Nanobody substitutions against a bacterial SPOR domain-containing protein

The surface this nanobody covers on its target, a bacterial SPOR domain-containing protein, is one side of a helix together with the neighboring strand and loops. It mixes aspartates and arginines with a histidine and several hydrophobic side chains.

Target sequence: MTYFERLHPWCIIKLLPNCQRIVVARFRSRRDADDHFRVLQRFVKEFTFVIVFDIPPKPTLPKE

Starting nanobody: QVQLQESGGGLVQPGGSLRLSCAASGFTFSNYLMYWVRQAPEKGLEWVSTISAYGGYIYYKDSVKGRFTVSRDNAKNTLYLQMNSLKPEDAAQYYCATDSHDYDGTEYRGQGTQVTVSS

Here is the predicted structure of the unmutated complex.
Amino acid sequence: MTYFERLHPWCIIKLLPNCQRIVVARFRSRRDADDHFRVLQRFVKEFTFVIVFDIPPKPTLPKE
Amino acid sequence: QVQLQESGGGLVQPGGSLRLSCAASGFTFSNYLMYWVRQAPEKGLEWVSTISAYGGYIYYKDSVKGRFTVSRDNAKNTLYLQMNSLKPEDAAQYYCATDSHDYDGTEYRGQGTQVTVSS
């Protein structure tokens, strides 16, 4: 998990056969996530996508 | 009224490059996520690339990653697709598009521009 992922919690996940999952996009805003999700649902019909809100744990602060 | 006009298509050899442009009007371009789709003969529309309103988030179909670059110039209301290392399977009518944020989520799409790749 990177700092980028903490700032972009709106994820689109592609669901694969056999219960595998791939994060295919992250966004800061729900609006951008919804827009891209709609594009994927319309044009990439062979896969199932879901939007989730996922904030990774805060990184451990380094020792001073 | 939302208008999108693609240009820059043409005939190119495999391995060649083209740069597509999409001129947008009738809406506040900088507020909208934009995307490219393409259609080969007798096939459905295929998603190619997405770029966020201010260009901070860009996603590509796997088969074009590393070869295609999407960009936008919000001051000129223009969307671009730089296509390098073109393959015969990239030949298609290319469309730029956006979705309305209204109740119905209407897709707006241009007339398209033809990309032909021939050996």

All structures and binding effects described here are computed, not measured. Residues are numbered sequentially along each chain, without an antibody numbering scheme.

At the start, the binder's Tyr35, Val37, Leu45 and Trp47 gather around target Phe43, while its Leu33 and Thr50 meet target His36. In CDR2, Tyr57 and Tyr59 reach the target's strand. In CDR3, Asp99 and His101 face charged residues on the helix.

The G55D+D104T form of the binder is predicted to grip the target more tightly. In CDR2, Gly55 has no lasting contact, whereas Asp55 rests against target Arg28 and hydrogen bonds to the backbone of Arg28 and Ser29. Its own backbone bonds to target Asp32, despite the nearby like charges. Position 104 in CDR3 has no steady partner in either form, so Asp55 is the likelier cause, though it is not tested alone. Both substitutions enter the running best.

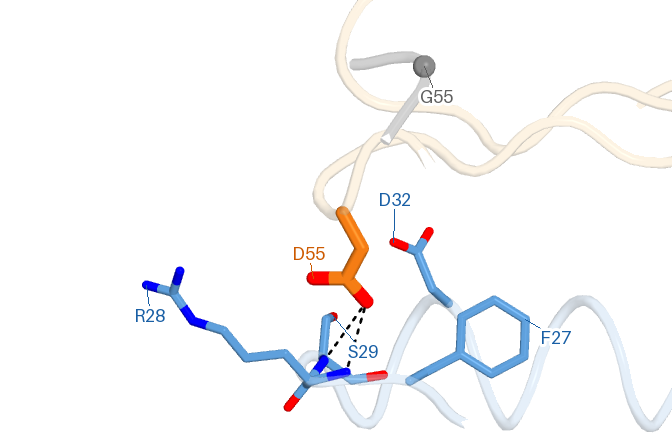
G55D near target Arg28, Ser29 and Asp32, with the old residue in gray, the new side chain in orange and target residues in blue. In every panel, a dashed line is a polar contact in that particular model; the text follows the consensus of the predictions, so the two can differ.

The predicted effect of Y59N+E107Y on binding is negative. The binder's Tyr59 lies across target Ala25, Phe27 and His36 and bonds to the Arg26 backbone, while Glu107 in CDR3 touches target Arg42. The mutant cannot be placed reliably on the target. Asparagine may be too small to replace the ring, but either substitution could be responsible.

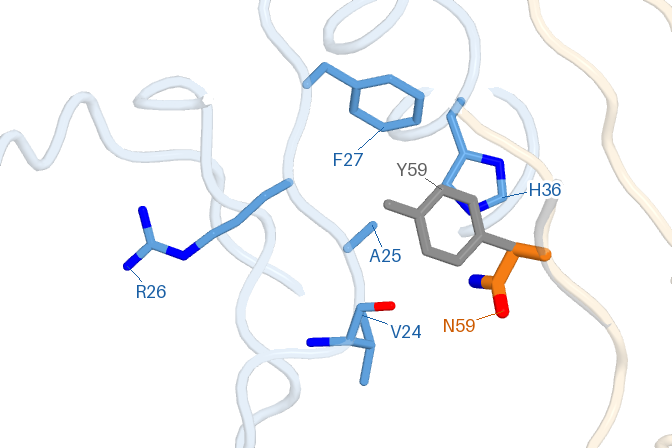
Y59N beside target Ala25, Arg26, Phe27 and His36.

With Y59F, affinity is expected to stay about where it is. Phenylalanine keeps the contacts with target Ala25, Phe27 and His36 and gives up the bond to the Arg26 backbone. The hydroxyl therefore seems dispensable, although the running best retains Tyr59.

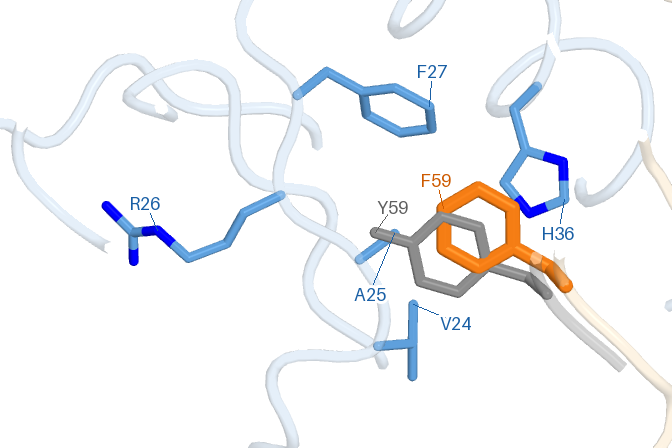
Y59F with target Ala25, Arg26, Phe27 and His36.

When T50V+E107Y is modeled, the complex is destabilized, and no dependable arrangement emerges. Valine resembles threonine in shape but lacks the hydroxyl with which Thr50, in CDR2, bonds to target His36. That loss is a plausible cause, but it cannot be separated from the replacement of Glu107 beside target Arg42.

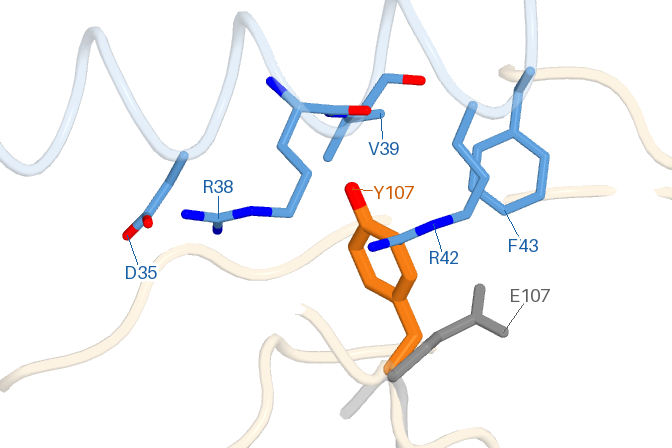
E107Y near target Arg38, Arg42 and Phe43.

L33N is computed to be a strongly affinity-reducing change. Leu33, in CDR1, sits against Asp32, Asp35 and His36 on the target helix. The mutant's position is uncertain, but the result suggests that these polar residues are better served by leucine's nonpolar bulk than by a small amide.

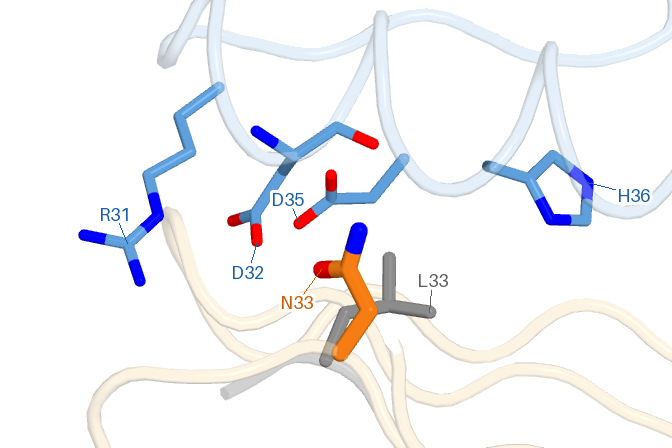
L33N facing target Asp32, Asp35 and His36.

As a variant of the running best, S52R is a weaker predicted binder. The small Ser52 of CDR2 lies against target Asp32. Arginine could in principle pair with that acid, yet the model finds no convincing fit, perhaps because the site has too little room.

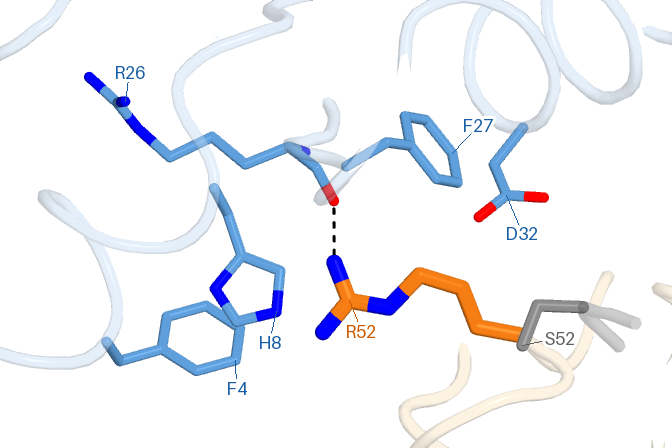
S52R among target His8, Phe27 and Asp32.

The H101I form is predicted to hold the target about as tightly as the running best. The binder's His101 hydrogen bonds to target Arg31 and Asp35, whereas isoleucine makes no lasting contact. Binder Tyr35 also loses its bond to target Arg42. These polar links appear to add little, possibly because water satisfies the same groups.

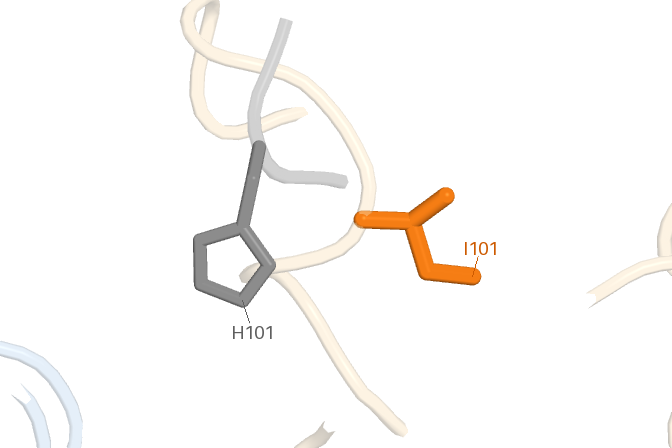
H101I, with no target residue near enough to draw.

The computed effect of T50Q+Y59M on binding is neutral. The longer Gln50 still bonds to target His36, now to its backbone as well, and reaches Val39. Met59 leaves target Ala25, Arg26 and Phe27 for Val24 and Leu40 while staying on His36, and binder Trp47 loses touch with target His36 and Val39. Gains and losses may cancel. At least alongside Gln50, position 59 need not be aromatic.

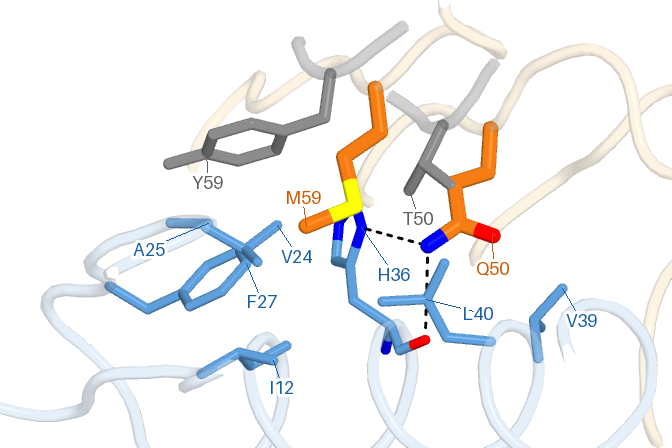
T50Q+Y59M with target Val24, His36, Val39 and Leu40.

With Y57W, predicted affinity stays put. Like tyrosine, tryptophan leans on target Phe4 and His8 and hydrogen bonds to His8. The larger ring finds no new partner, which may be why it brings no benefit.

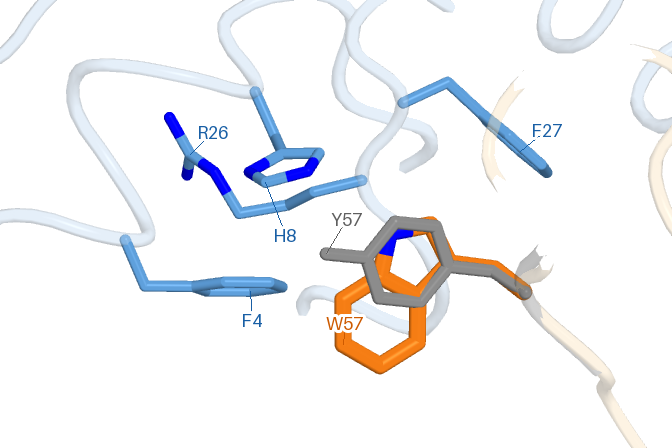
Y57W beside target Phe4 and His8.

When Y35M is modeled, the complex becomes less stable. Tyr35, in CDR1, covers target Val39 and Phe43 and bonds to Arg42. Methionine is hydrophobic but has neither the flat ring nor the hydroxyl. It may fit this patch less well, though its contacts cannot be read with confidence.

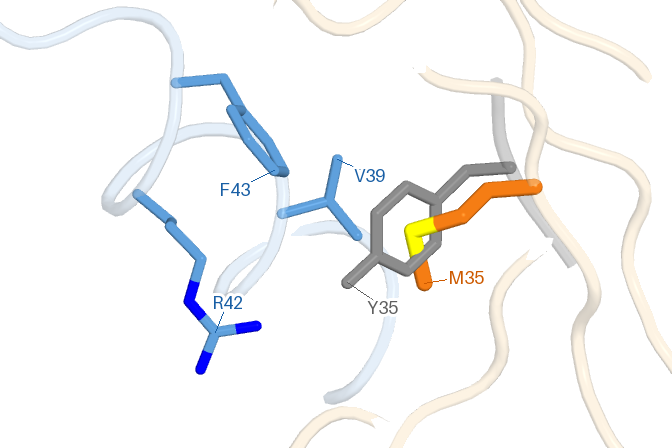
Y35M near target Val39, Arg42 and Phe43.

D99F+E107Y is predicted to be an affinity-neutral change. The binder's Asp99 forms salt bridges with target Arg38 and Arg42. Phe99 instead lies along those arginines and Val39, while Tyr107 keeps a contact with target Arg42 and adds Phe43. Either the new packing offsets the lost charge pairs or those pairs are worth little. E107Y is evidently tolerable in this combination.

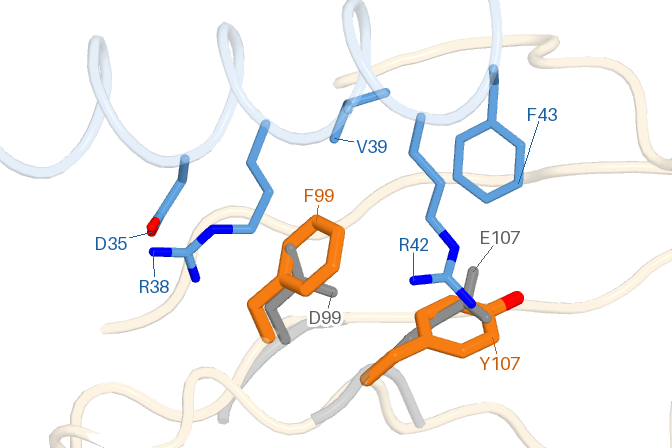
D99F+E107Y against target Arg38, Val39, Arg42 and Phe43.

As a variant of the running best, D55H is expected to bind about equally well. Histidine stays against target Arg28 but lacks aspartate's hydrogen bonds. It also removes a negative charge near target Asp32, which may compensate. Alternatively, simply having a side chain against Arg28 may be what counts.

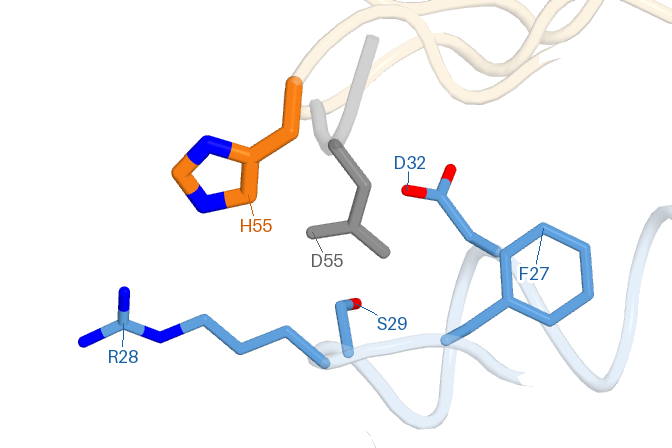
D55H beside target Arg28, Ser29 and Asp32.

The L33N+H101W form is predicted to grip the target far less tightly, and its placement is unresolved. It replaces both the leucine on target Asp32, Asp35 and His36 and the histidine bonded to target Arg31 and Asp35. L33N alone causes a large predicted loss, so it could account for this one, and tryptophan offers no evident rescue.

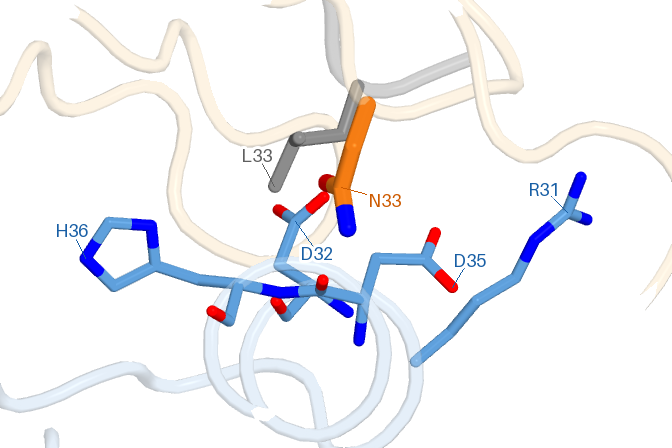
L33N with target Arg31, Asp32, Asp35 and His36.

The modeled effect of Y35N on binding is negative, with no trustworthy structure to inspect. Asparagine can hydrogen bond but is probably too short to cover target Val39 and Phe43 or reach Arg42 as tyrosine does. Together with Y35M, this suggests that neither polarity nor hydrophobicity alone replaces the binder's Tyr35.

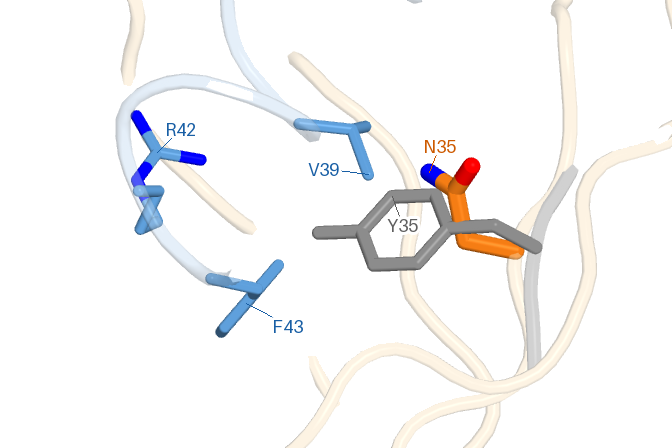
Y35N facing target Val39, Arg42 and Phe43.

With Y32D+Y57W, affinity is expected to remain much the same. In CDR1, Tyr32 has no steady partner, while its replacement forms a salt bridge with target Arg31. However, binder Tyr54 loses contacts with target Arg31 and Asp32, and Trp57 keeps target Phe4 but leaves His8. The new charge pair may only make up for these losses.

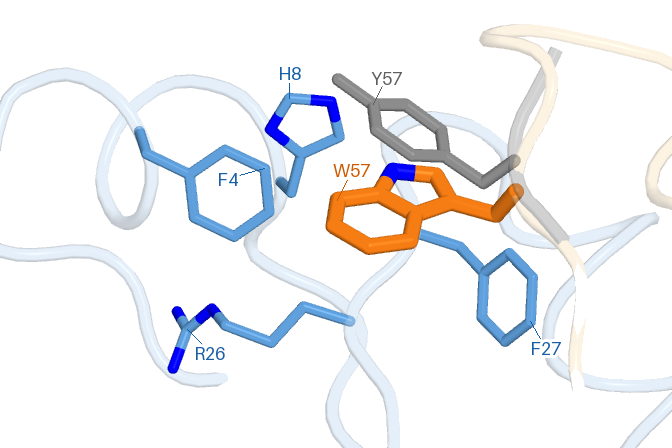
Y57W near target Phe4, His8 and Phe27.

When D99G is modeled, the complex is greatly stabilized. Glycine gives up the salt bridges to target Arg38 and Arg42 and only grazes Asp35. The neighboring binder residue Ser100, however, now bonds through its backbone to target Arg31 and Asp35, and through its side chain to Asp35. Glycine's small size and flexibility probably let CDR3 settle against the helix, a change not seen with Phe99. Although binder Tyr35 and Tyr54 lose their bonds to target Arg42 and Arg31, respectively, D99G joins the running best.

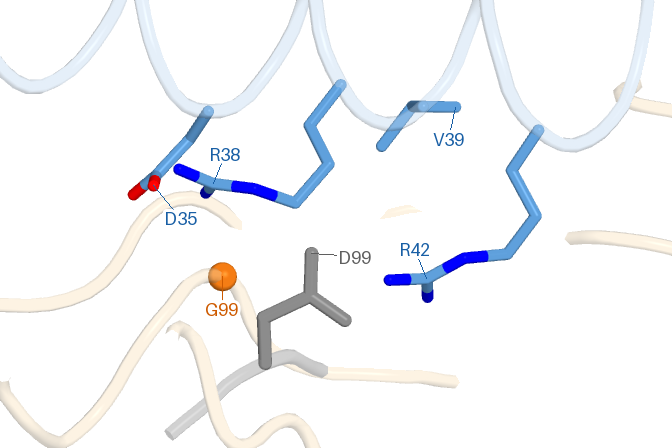
D99G opposite target Asp35, Arg38 and Arg42.

S52N+Y59W is computed to be an affinity-reducing change. Asn52 touches target Phe27 and Asp32, as serine now does. Trp59 keeps target Ala25 and Phe27 and adds His36, but drops the bond to the Arg26 backbone. The backbones of binder Ala53 and Tyr54 also lose their bonds to target Asp32. Since Y59F sheds the Arg26 bond without apparent cost, displacement of CDR2 by one or both larger residues is the likelier explanation.

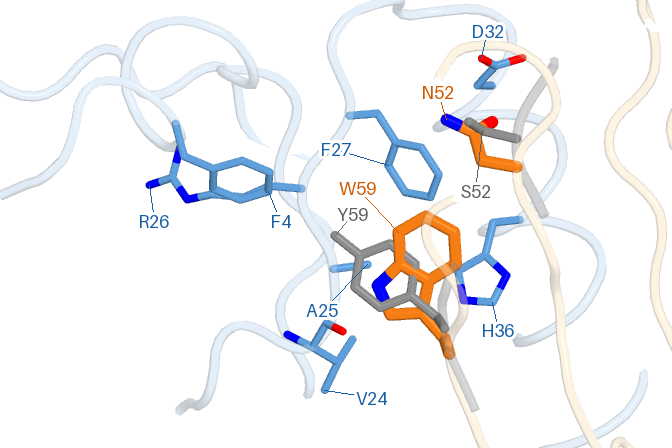
S52N+Y59W with target Ala25, Phe27, Asp32 and His36.

As a variant of the running best, Y57E is a stronger predicted binder. By this stage Tyr57 touches only target Phe4. Glutamate instead lies against target His8 and Phe27 and hydrogen bonds to His8 and the Arg28 backbone, while binder Trp47 picks up contact with target Phe43. These gains apparently outweigh the like charge of nearby target Asp32, and Y57E is carried forward.

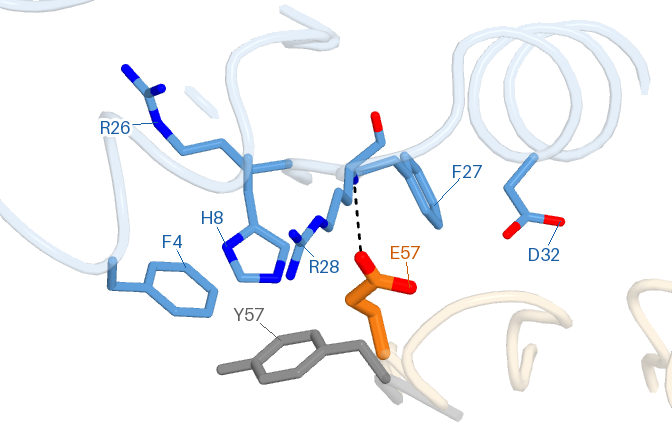
Y57E among target His8, Phe27, Arg28 and Asp32.

The Y54R form is predicted to grip the target about as tightly. Tyr54, in CDR2, rests on target Arg28 and Ser29 and bonds through its backbone to Asp32, whereas arginine keeps no steady contact. Binder Trp47 also slips off target Phe43. The contacts do not explain why these losses cost so little, and the running best keeps Tyr54.

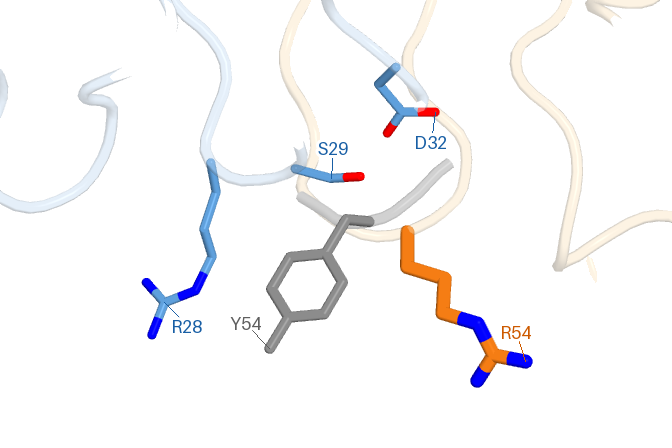
Y54R near target Arg28, Ser29 and Asp32.

The best design overall is G55D+Y57E+D99G+D104T, which is predicted to bind far better than the starting nanobody and has a confidently modeled interface.

Final sequence: QVQLQESGGGLVQPGGSLRLSCAASGFTFSNYLMYWVRQAPEKGLEWVSTISAYDGEIYYKDSVKGRFTVSRDNAKNTLYLQMNSLKPEDAAQYYCATGSHDYTGTEYRGQGTQVTVSS

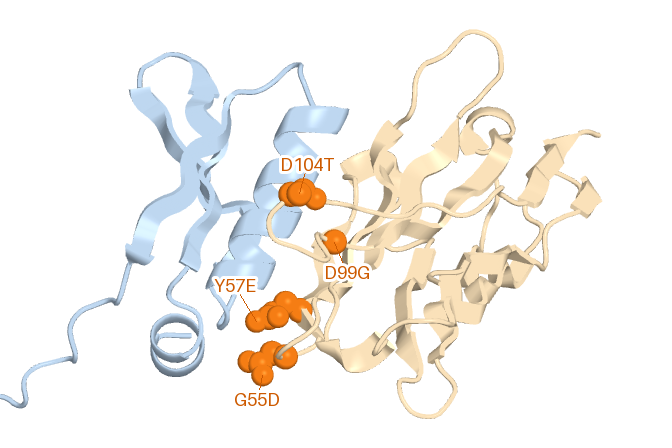
The whole final complex, with the target in pale blue, the binder in pale orange and the side chains that differ from the start as orange spheres.

The predictions favor a binder that keeps hydrophobic cover on the target helix. That means Leu33 against target Asp32, Asp35 and His36, and Tyr35 over target Val39 and Phe43. Framework residues Val37, Leu45 and Trp47 complete the cover, though they are untested. Position 50 appears to suit a side chain that can hydrogen bond to target His36. In CDR3, glycine at 99 gives the largest predicted gain, probably by letting Ser100 bond to target Arg31, Asp35 and Arg38.

In CDR2, the predictions favor a small residue at 52, a side chain at 55 that meets target Arg28, and glutamate at 57 to reach target His8 and the Arg28 backbone. Position 59 accepts tyrosine or phenylalanine, or methionine when paired with Gln50. Positions 54 and 101 tolerate the single substitutions tried. The changes to avoid are asparagine at 33 above all, methionine or asparagine at 35, and arginine at 52. Valine at 50, asparagine at 52, and asparagine or tryptophan at 59 also deserve caution, although each appears only alongside another substitution.